# Designing an antibody Fv against a KTSC domain-containing protein

The target was a KTSC domain-containing protein from the Sinorhizobium/Ensifer group.

Target sequence: MRILRSSAILDSSAIHEVRYDVPRRTLSVWFLGNRRPYHYLDVPEEVYEELLHADSAGNYFNRHIRHHYGFLH

Starting Fv: VH: QVQLVQSGAEVKKPGSSVKVSCKASGGSLNVRNIHWVRQAPGQGLEWMGIINPPTQTAYYNQRFKGRVTITADESTSTAYMELSSLRSEDTAVYYCARYYEDDDYGESYFVWGQGTLVTVSS VL: DIVMTQTPLSLSVTPGQPASISCRSSQSLKLFDGLDLLHWYLQKPGQSPQLLIYEGSNRFSGVPDRFSGSGSGTDFTLKISRVEAEDVGVYYCMQDATPMLTFGQGTKLEIK

Predicted complex (target, then binder):
Amino acid sequence: MRILRSSAILDSSAIHEVRYDVPRRTLSVWFLGNRRPYHYLDVPEEVYEELLHADSAGNYFNRHIRHHYGFLH
Amino acid sequence: QVQLVQSGAEVKKPGSSVKVSCKASGGSLNVRNIHWVRQAPGQGLEWMGIINPPTQTAYYNQRFKGRVTITADESTSTAYMELSSLRSEDTAVYYCARYYEDDDYGESYFVWGQGTLVTVSS
Amino acid sequence: DIVMTQTPLSLSVTPGQPASISCRSSQSLKLFDGLDLLHWYLQKPGQSPQLLIYEGSNRFSGVPDRFSGSGSGTDFTLKISRVEAEDVGVYYCMQDATPMLTFGQGTKLEIK
């Protein structure tokens, strides 16, 4: 069983950290000032990989993730 | 281009429920996340919740204490917002909104429905 | 939750004069690489909100160039260089940096 998780911490970003759970296909996003993450559901692994390699991670998230997937919080 | 067309105005008594519909038109666009926002007379805009139609996953503003139910029917490209246990302070215009990406013009923005007036009076 | 604070809440302006509206957020609206997810809307009487400025400073198509947005992070400003009669209505800032949308209280612009 392979469990892949990646995280990034950015100064002054509205997003403090992101993590991806491969088996659950879940992208977890910690917004600045929030203790609990938003767990975006049914996010394909290739979408997570594209986020990581995007020229602009913020633009990619805004255009391809934020408005497209449901979430638990 | 996507348009959001909402159901007509309603007059309700306190304690009852209202269900407002929001139909997306424009042909080729899939329904993604739909937001519901309301505005009481003379007041600002208040976010009520969001739904992702493909997963039927909804999240609500806790200020409504479980009185809001948001659903979607992908086959008709229609989202619904139901508000129960109506009170006079629920008198408001209710809007649906959906994010739209216009790749031809390089713009992204929310498209808003025309609004649905719900009046709660005894 | 992100709180959005607008000032002033009411503005009375002589036609042809400038106007300025401030919006402050309780936390940064800047995503990863510097995108500010702060937008300005005008709601004319009896109408749905209409977009003026998106992502801090980008003017939406068809909006006159007398409207401009500036600011970054937590402090944002909408400016109207010369107010016209058609500019009457309520101006809202809105953030969508989180899945939960929040709005400023609104600024009512009137012609004096």

The site comprised a loop at S12–I15, a largely helical stretch at A57–H68, the tail at Y69–H73, and strand and loop residues between F31 and D42. The heavy chain (HC) mainly covered H67, H68 and the tail, while the light chain (LC) reached I15, F31, G58 and R66.

Binder residues carry HC or LC, and unprefixed residues belong to the target. Numbering is sequential along each chain. All structures and effects on binding were computed, not measured in a laboratory.

## Variant 1: HC Y59H, LC L31N and LC F32T

Replacing all three residues, with HC Y59H, LC L31N and LC F32T, sharply decreased predicted affinity. Originally, HC Y59 lay against F71 and H73, while LC L31 and LC F32 covered I15 and G58. Losing nonpolar surface may have mattered, but the variant could not be placed reliably on the target, so its contacts were unknown. The starting design was kept.

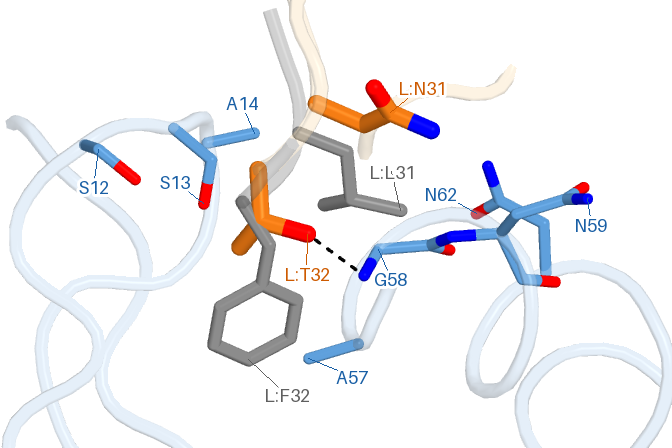
LC F32T and LC L31N near target S13, A14 and G58, with old side chains gray, new ones orange and target residues blue. Throughout, dashed lines are the polar contacts of just the one model drawn; only those that persist from model to model count as bonds in the text.

## Variant 2: HC E101Y and LC D96E

The pair HC E101Y and LC D96E was computed to be favorable. HC E101 had only grazed the helix, whereas tyrosine rested against R63. The longer LC E96 gave up a salt bridge to R66, kept its backbone hydrogen bond to that residue and added a hydrogen bond to H67. Either replacement could have improved the fit along the helix, and both were carried forward.

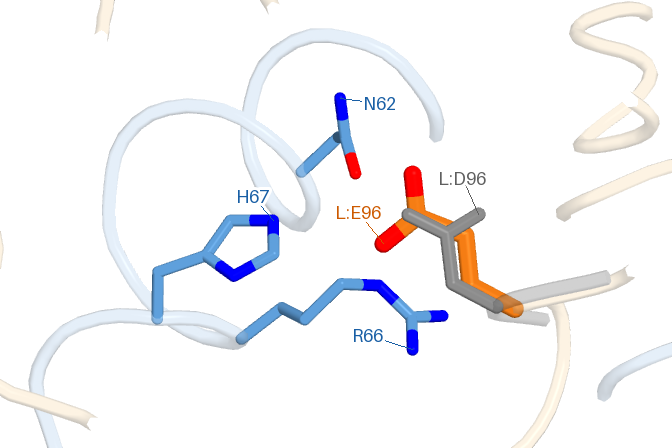
LC D96E beside target N62, R66 and H67.

## Variant 3: HC N52H and LC A97F

With HC N52H and LC A97F, the Fv was expected to be a much weaker binder than variant 2, the best design so far. HC H52 added a hydrogen bond to the G70 backbone, and LC F97 met target F31 and L32. However, LC K30 lost its backbone bond to A14, and LC L31 left I15 and F61. The larger residues may have gained local contacts at their neighbors' expense.

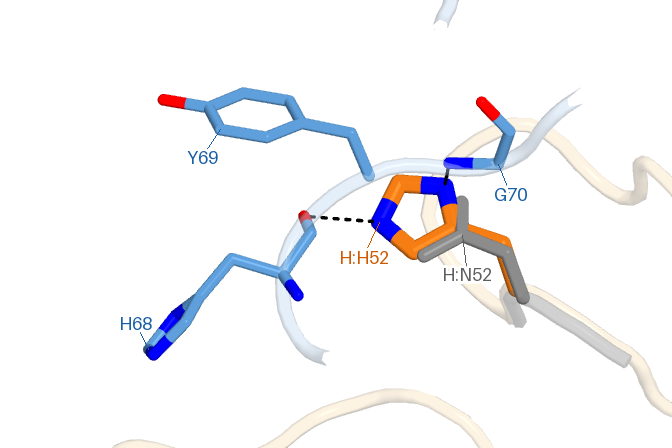
HC N52H beside target H68, Y69 and G70.

## Variant 4: HC R32S and LC D33T

The predicted effect of HC R32S with LC D33T was negative. HC position 32 made little contact either way. LC D33 had hydrogen-bonded to S56, while threonine merely brushed L10, and adjacent LC F32 lost V18 and F61. This suggested that the light-chain loop had loosened.

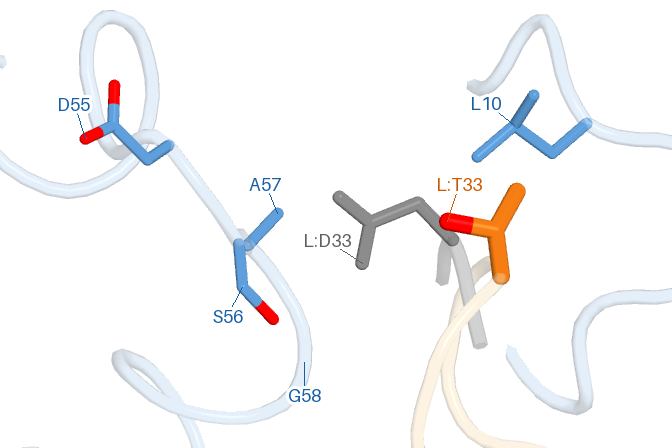
LC D33T near target L10, S56 and A57.

## Variant 5: HC Y101Q and LC L31F

Predicted affinity increased with HC Y101Q and LC L31F. Glutamine stayed against R63 and added a hydrogen bond to its backbone. LC F31 retained leucine's contacts with I15, G58 and F61 and also reached target F31, plausibly filling this nonpolar patch more fully. With both replacements, this became the best design so far.

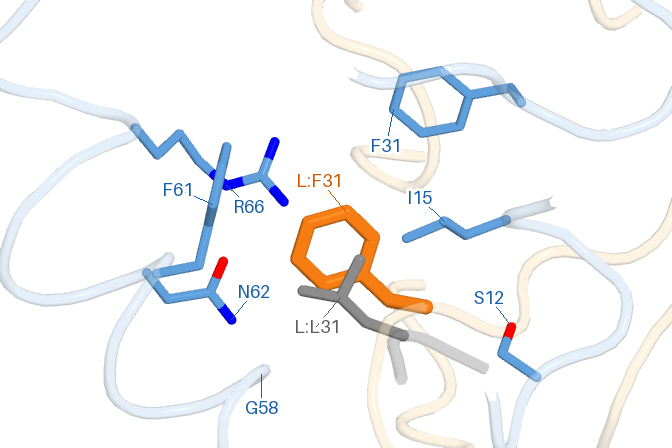
LC L31F among target I15, F31, G58 and F61.

## Variant 6: HC N52H and HC D103W

Combining HC N52H with HC D103W was computed to be strongly unfavorable. Histidine again bonded to the G70 backbone, and tryptophan lay against R63, which aspartate had scarcely reached. Elsewhere, HC T57 lost L41, HC F110 lost H67 and LC D33 lost its packing against A57, perhaps because the added bulk shifted the interface.

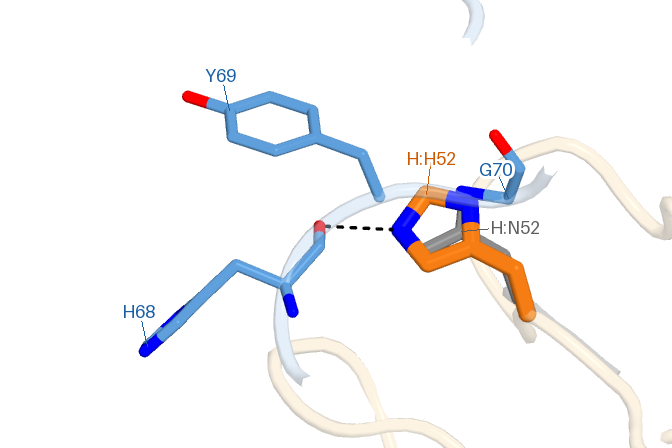
HC N52H with target residues H68 to G70.

## Variant 7: HC N52H and HC Q101Y

HC N52H together with the reversion HC Q101Y was expected to reduce affinity. Histidine only reproduced asparagine's contacts, tyrosine forfeited the bond to the R63 backbone, and HC T57 again lost L41. HC N52H had now fared poorly with three different partners, suggesting a preference for the smaller asparagine, although it was never changed alone.

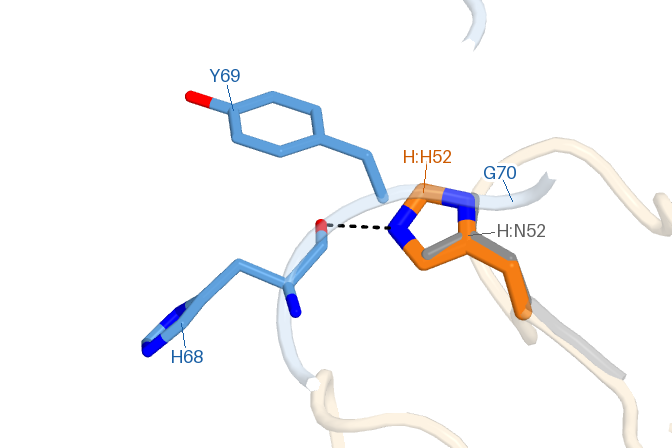
HC N52H next to target H68, Y69 and G70.

## Variant 8: HC T57V, LC F32D and LC A97F

The variant carrying HC T57V, LC F32D and LC A97F was expected to be a stronger binder than variant 5. Nonpolar HC V57 sat against L41, G70 and F71. LC D32 exchanged a broad hydrophobic patch for hydrogen bonds to S12, S13 and the G58 backbone; hydroxyls and backbone amides are natural partners for a carboxylate. LC F97 contacted A14 and bonded through its backbone to R66.

LC A97F had also appeared in variant 3, a reminder that one combination cannot settle the worth of a replacement. All three were carried into the new best design so far.

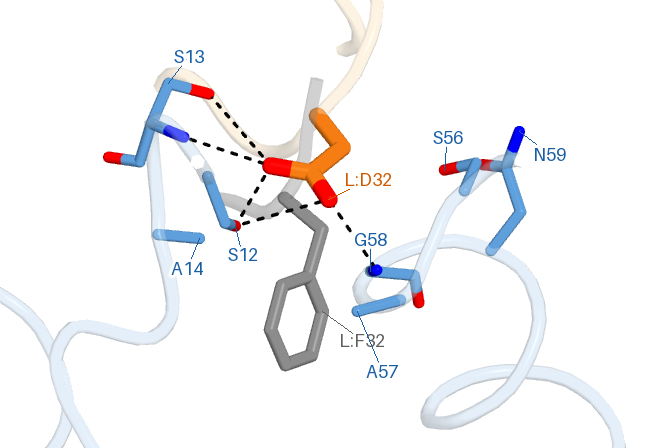
LC F32D near target S12, S13 and G58, with the old binder laid onto the new pose.

## Variant 9: HC R32K and LC D32G

Predicted affinity was essentially unchanged by HC R32K and LC D32G. Lysine, like arginine, hardly reached H67. Glycine kept only the backbone hydrogen bond to S13, so aspartate's side-chain network may have been dispensable, or offset by new packing of HC N33 on H67 and LC F31 on R66. Variant 8 was retained.

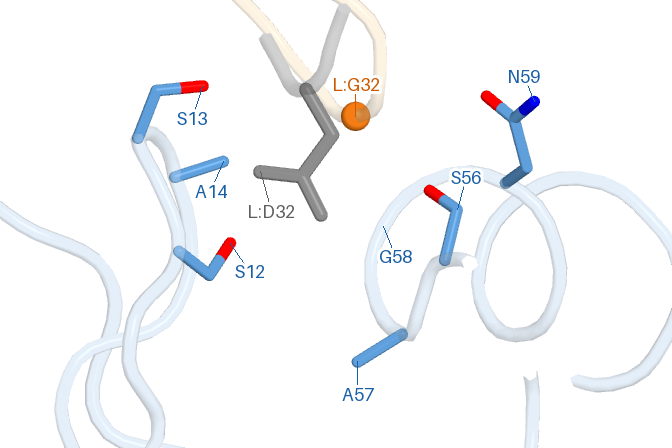
LC D32G near target S12, S13 and G58.

## Variant 10: HC Y59W and LC F31R

HC Y59W with LC F31R was computed to be roughly neutral. Tryptophan preserved the packing along F71–H73 but lost the bond to the H73 backbone. LC R31 kept its backbone bond to S13 while shedding the ring's packing. The contacts did not explain why this cost so little, and neither replacement was kept.

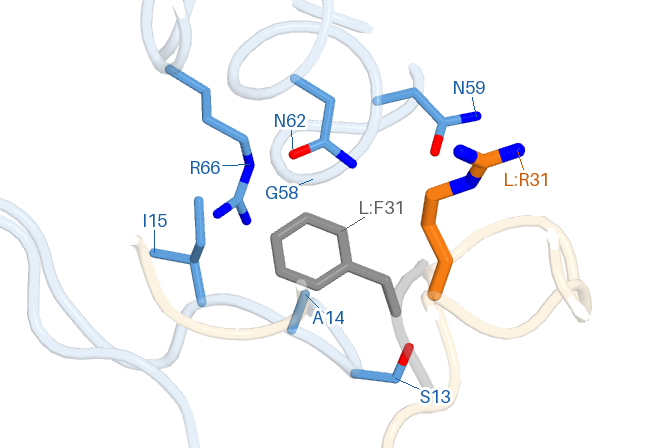
LC F31R near target S13, I15 and N62.

## Variant 11: HC N30S, LC F31L and LC F97L

Together, HC N30S, LC F31L and LC F97L had a negative predicted effect. Serine gained a hydrogen bond to H68, and both leucines still made nonpolar contacts. However, the backbone bonds from LC position 31 to S13 and LC position 97 to R66 disappeared, and LC D32 left S12. The loops may have been seated less well.

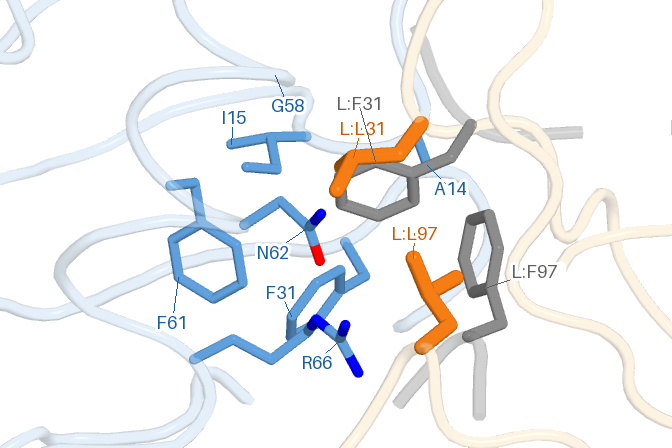
LC F31L and LC F97L among target A14, I15, F31 and R66.

## Variant 12: HC N33E and LC D33T

HC N33E and LC D33T were expected to reduce affinity greatly. HC N33 had hydrogen-bonded to the backbones of H67 and Y69. Glutamate, which is longer and lacks an amide donor, bonded to the H67 side chain instead. LC T33 lost aspartate's bond to N59, and HC Q101 detached from R63, so both chains probably contributed.

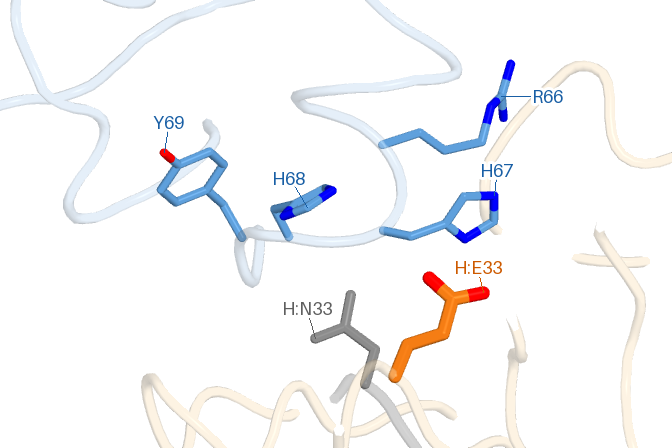
HC N33E beside target H67, H68 and Y69.

## Variant 13: LC T98S and LC P99N

Predicted affinity decreased with LC T98S and LC P99N. Threonine had rested on Y38, and proline against target F31, Y38 and F71. Serine made little contact, while asparagine kept F71 and bonded to Y40 and R66. The new polar bonds apparently did not repay the lost packing on this aromatic surface.

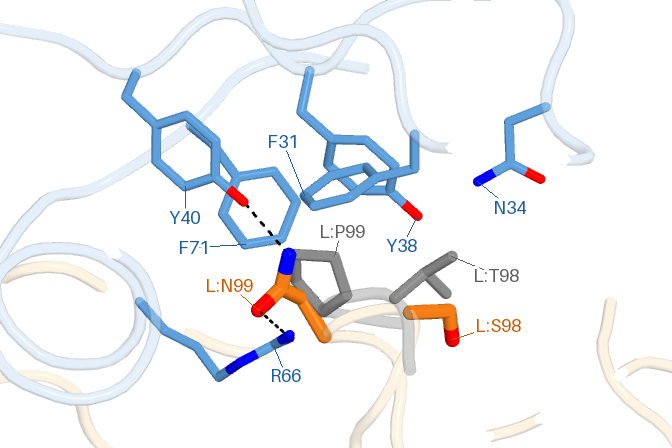
LC P99N and LC T98S among target F31, Y38, Y40 and F71.

## Variant 14: HC V31A and HC N33E

The combination of HC V31A and HC N33E was computed to be unfavorable. The smaller alanine lost valine's contacts with H67 and H68. As in variant 12, glutamate gave up the bonds to the target backbone and HC Q101 left R63, strengthening the inference that asparagine suited HC position 33.

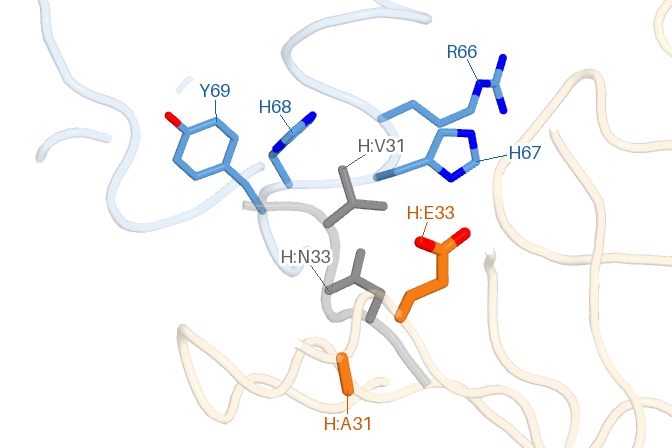
HC N33E and HC V31A beside target H67, H68 and Y69.

## Variant 15: HC Y99F, HC Y105R and LC T98K

With HC Y99F, HC Y105R and LC T98K, the Fv was expected to be a weaker binder. HC F99 still met H67, but HC R105 lost tyrosine's contact with R63, possibly through repulsion between like charges. LC K98 traded packing on Y38 for a hydrogen bond to N34.

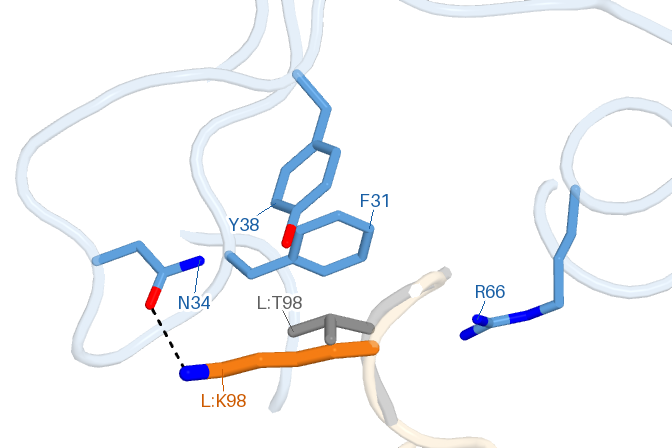
LC T98K near target N34 and Y38.

## The final design

Variant 8 was the best overall, with predicted binding far better than at the start. It carried HC T57V, HC E101Q, LC L31F, LC F32D, LC D96E and LC A97F.

Final Fv: VH: QVQLVQSGAEVKKPGSSVKVSCKASGGSLNVRNIHWVRQAPGQGLEWMGIINPPTQVAYYNQRFKGRVTITADESTSTAYMELSSLRSEDTAVYYCARYYQDDDYGESYFVWGQGTLVTVSS VL: DIVMTQTPLSLSVTPGQPASISCRSSQSLKFDDGLDLLHWYLQKPGQSPQLLIYEGSNRFSGVPDRFSGSGSGTDFTLKISRVEAEDVGVYYCMQEFTPMLTFGQGTKLEIK

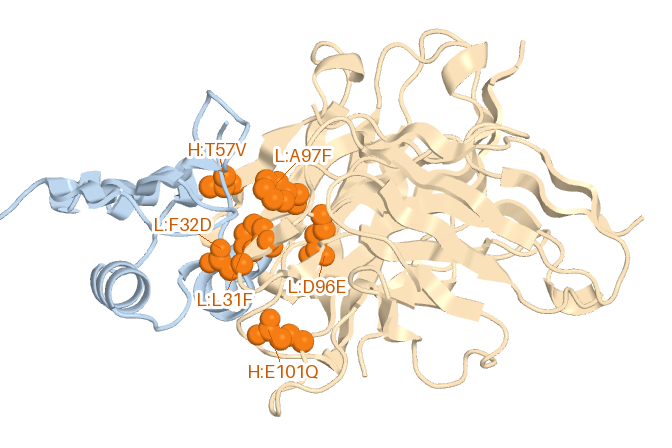
The whole final complex, with the target pale blue, the binder pale orange and side chains that differ from the start as orange spheres.

## What this target wants from a binder

Replacements always came in groups, so preferences at single positions remain inferences. Along the H67–Y69 backbone, the predictions favored short amides at HC N33 and HC N52. Around the tail and strands they favored nonpolar packing from HC V57, an aromatic ring at HC position 59, LC T98 and LC P99. On the helix, they favored HC Q101 and HC Y105 against R63, LC E96 and LC F97 at R66, and HC V31 against H67 and H68.

Near S13, backbone hydrogen bonds seemed to matter more than particular side chains: LC F31 and LC D32 served well, but variants with arginine and glycine at those respective positions were predicted to do about as well.

The predictions disfavored combinations that put histidine at HC position 52, glutamate at HC position 33, threonine at LC position 33, a positive charge near R63, or more polar residues against the aromatic patch of target F31, Y38 and F71. Added contacts often failed to help when established ones were lost.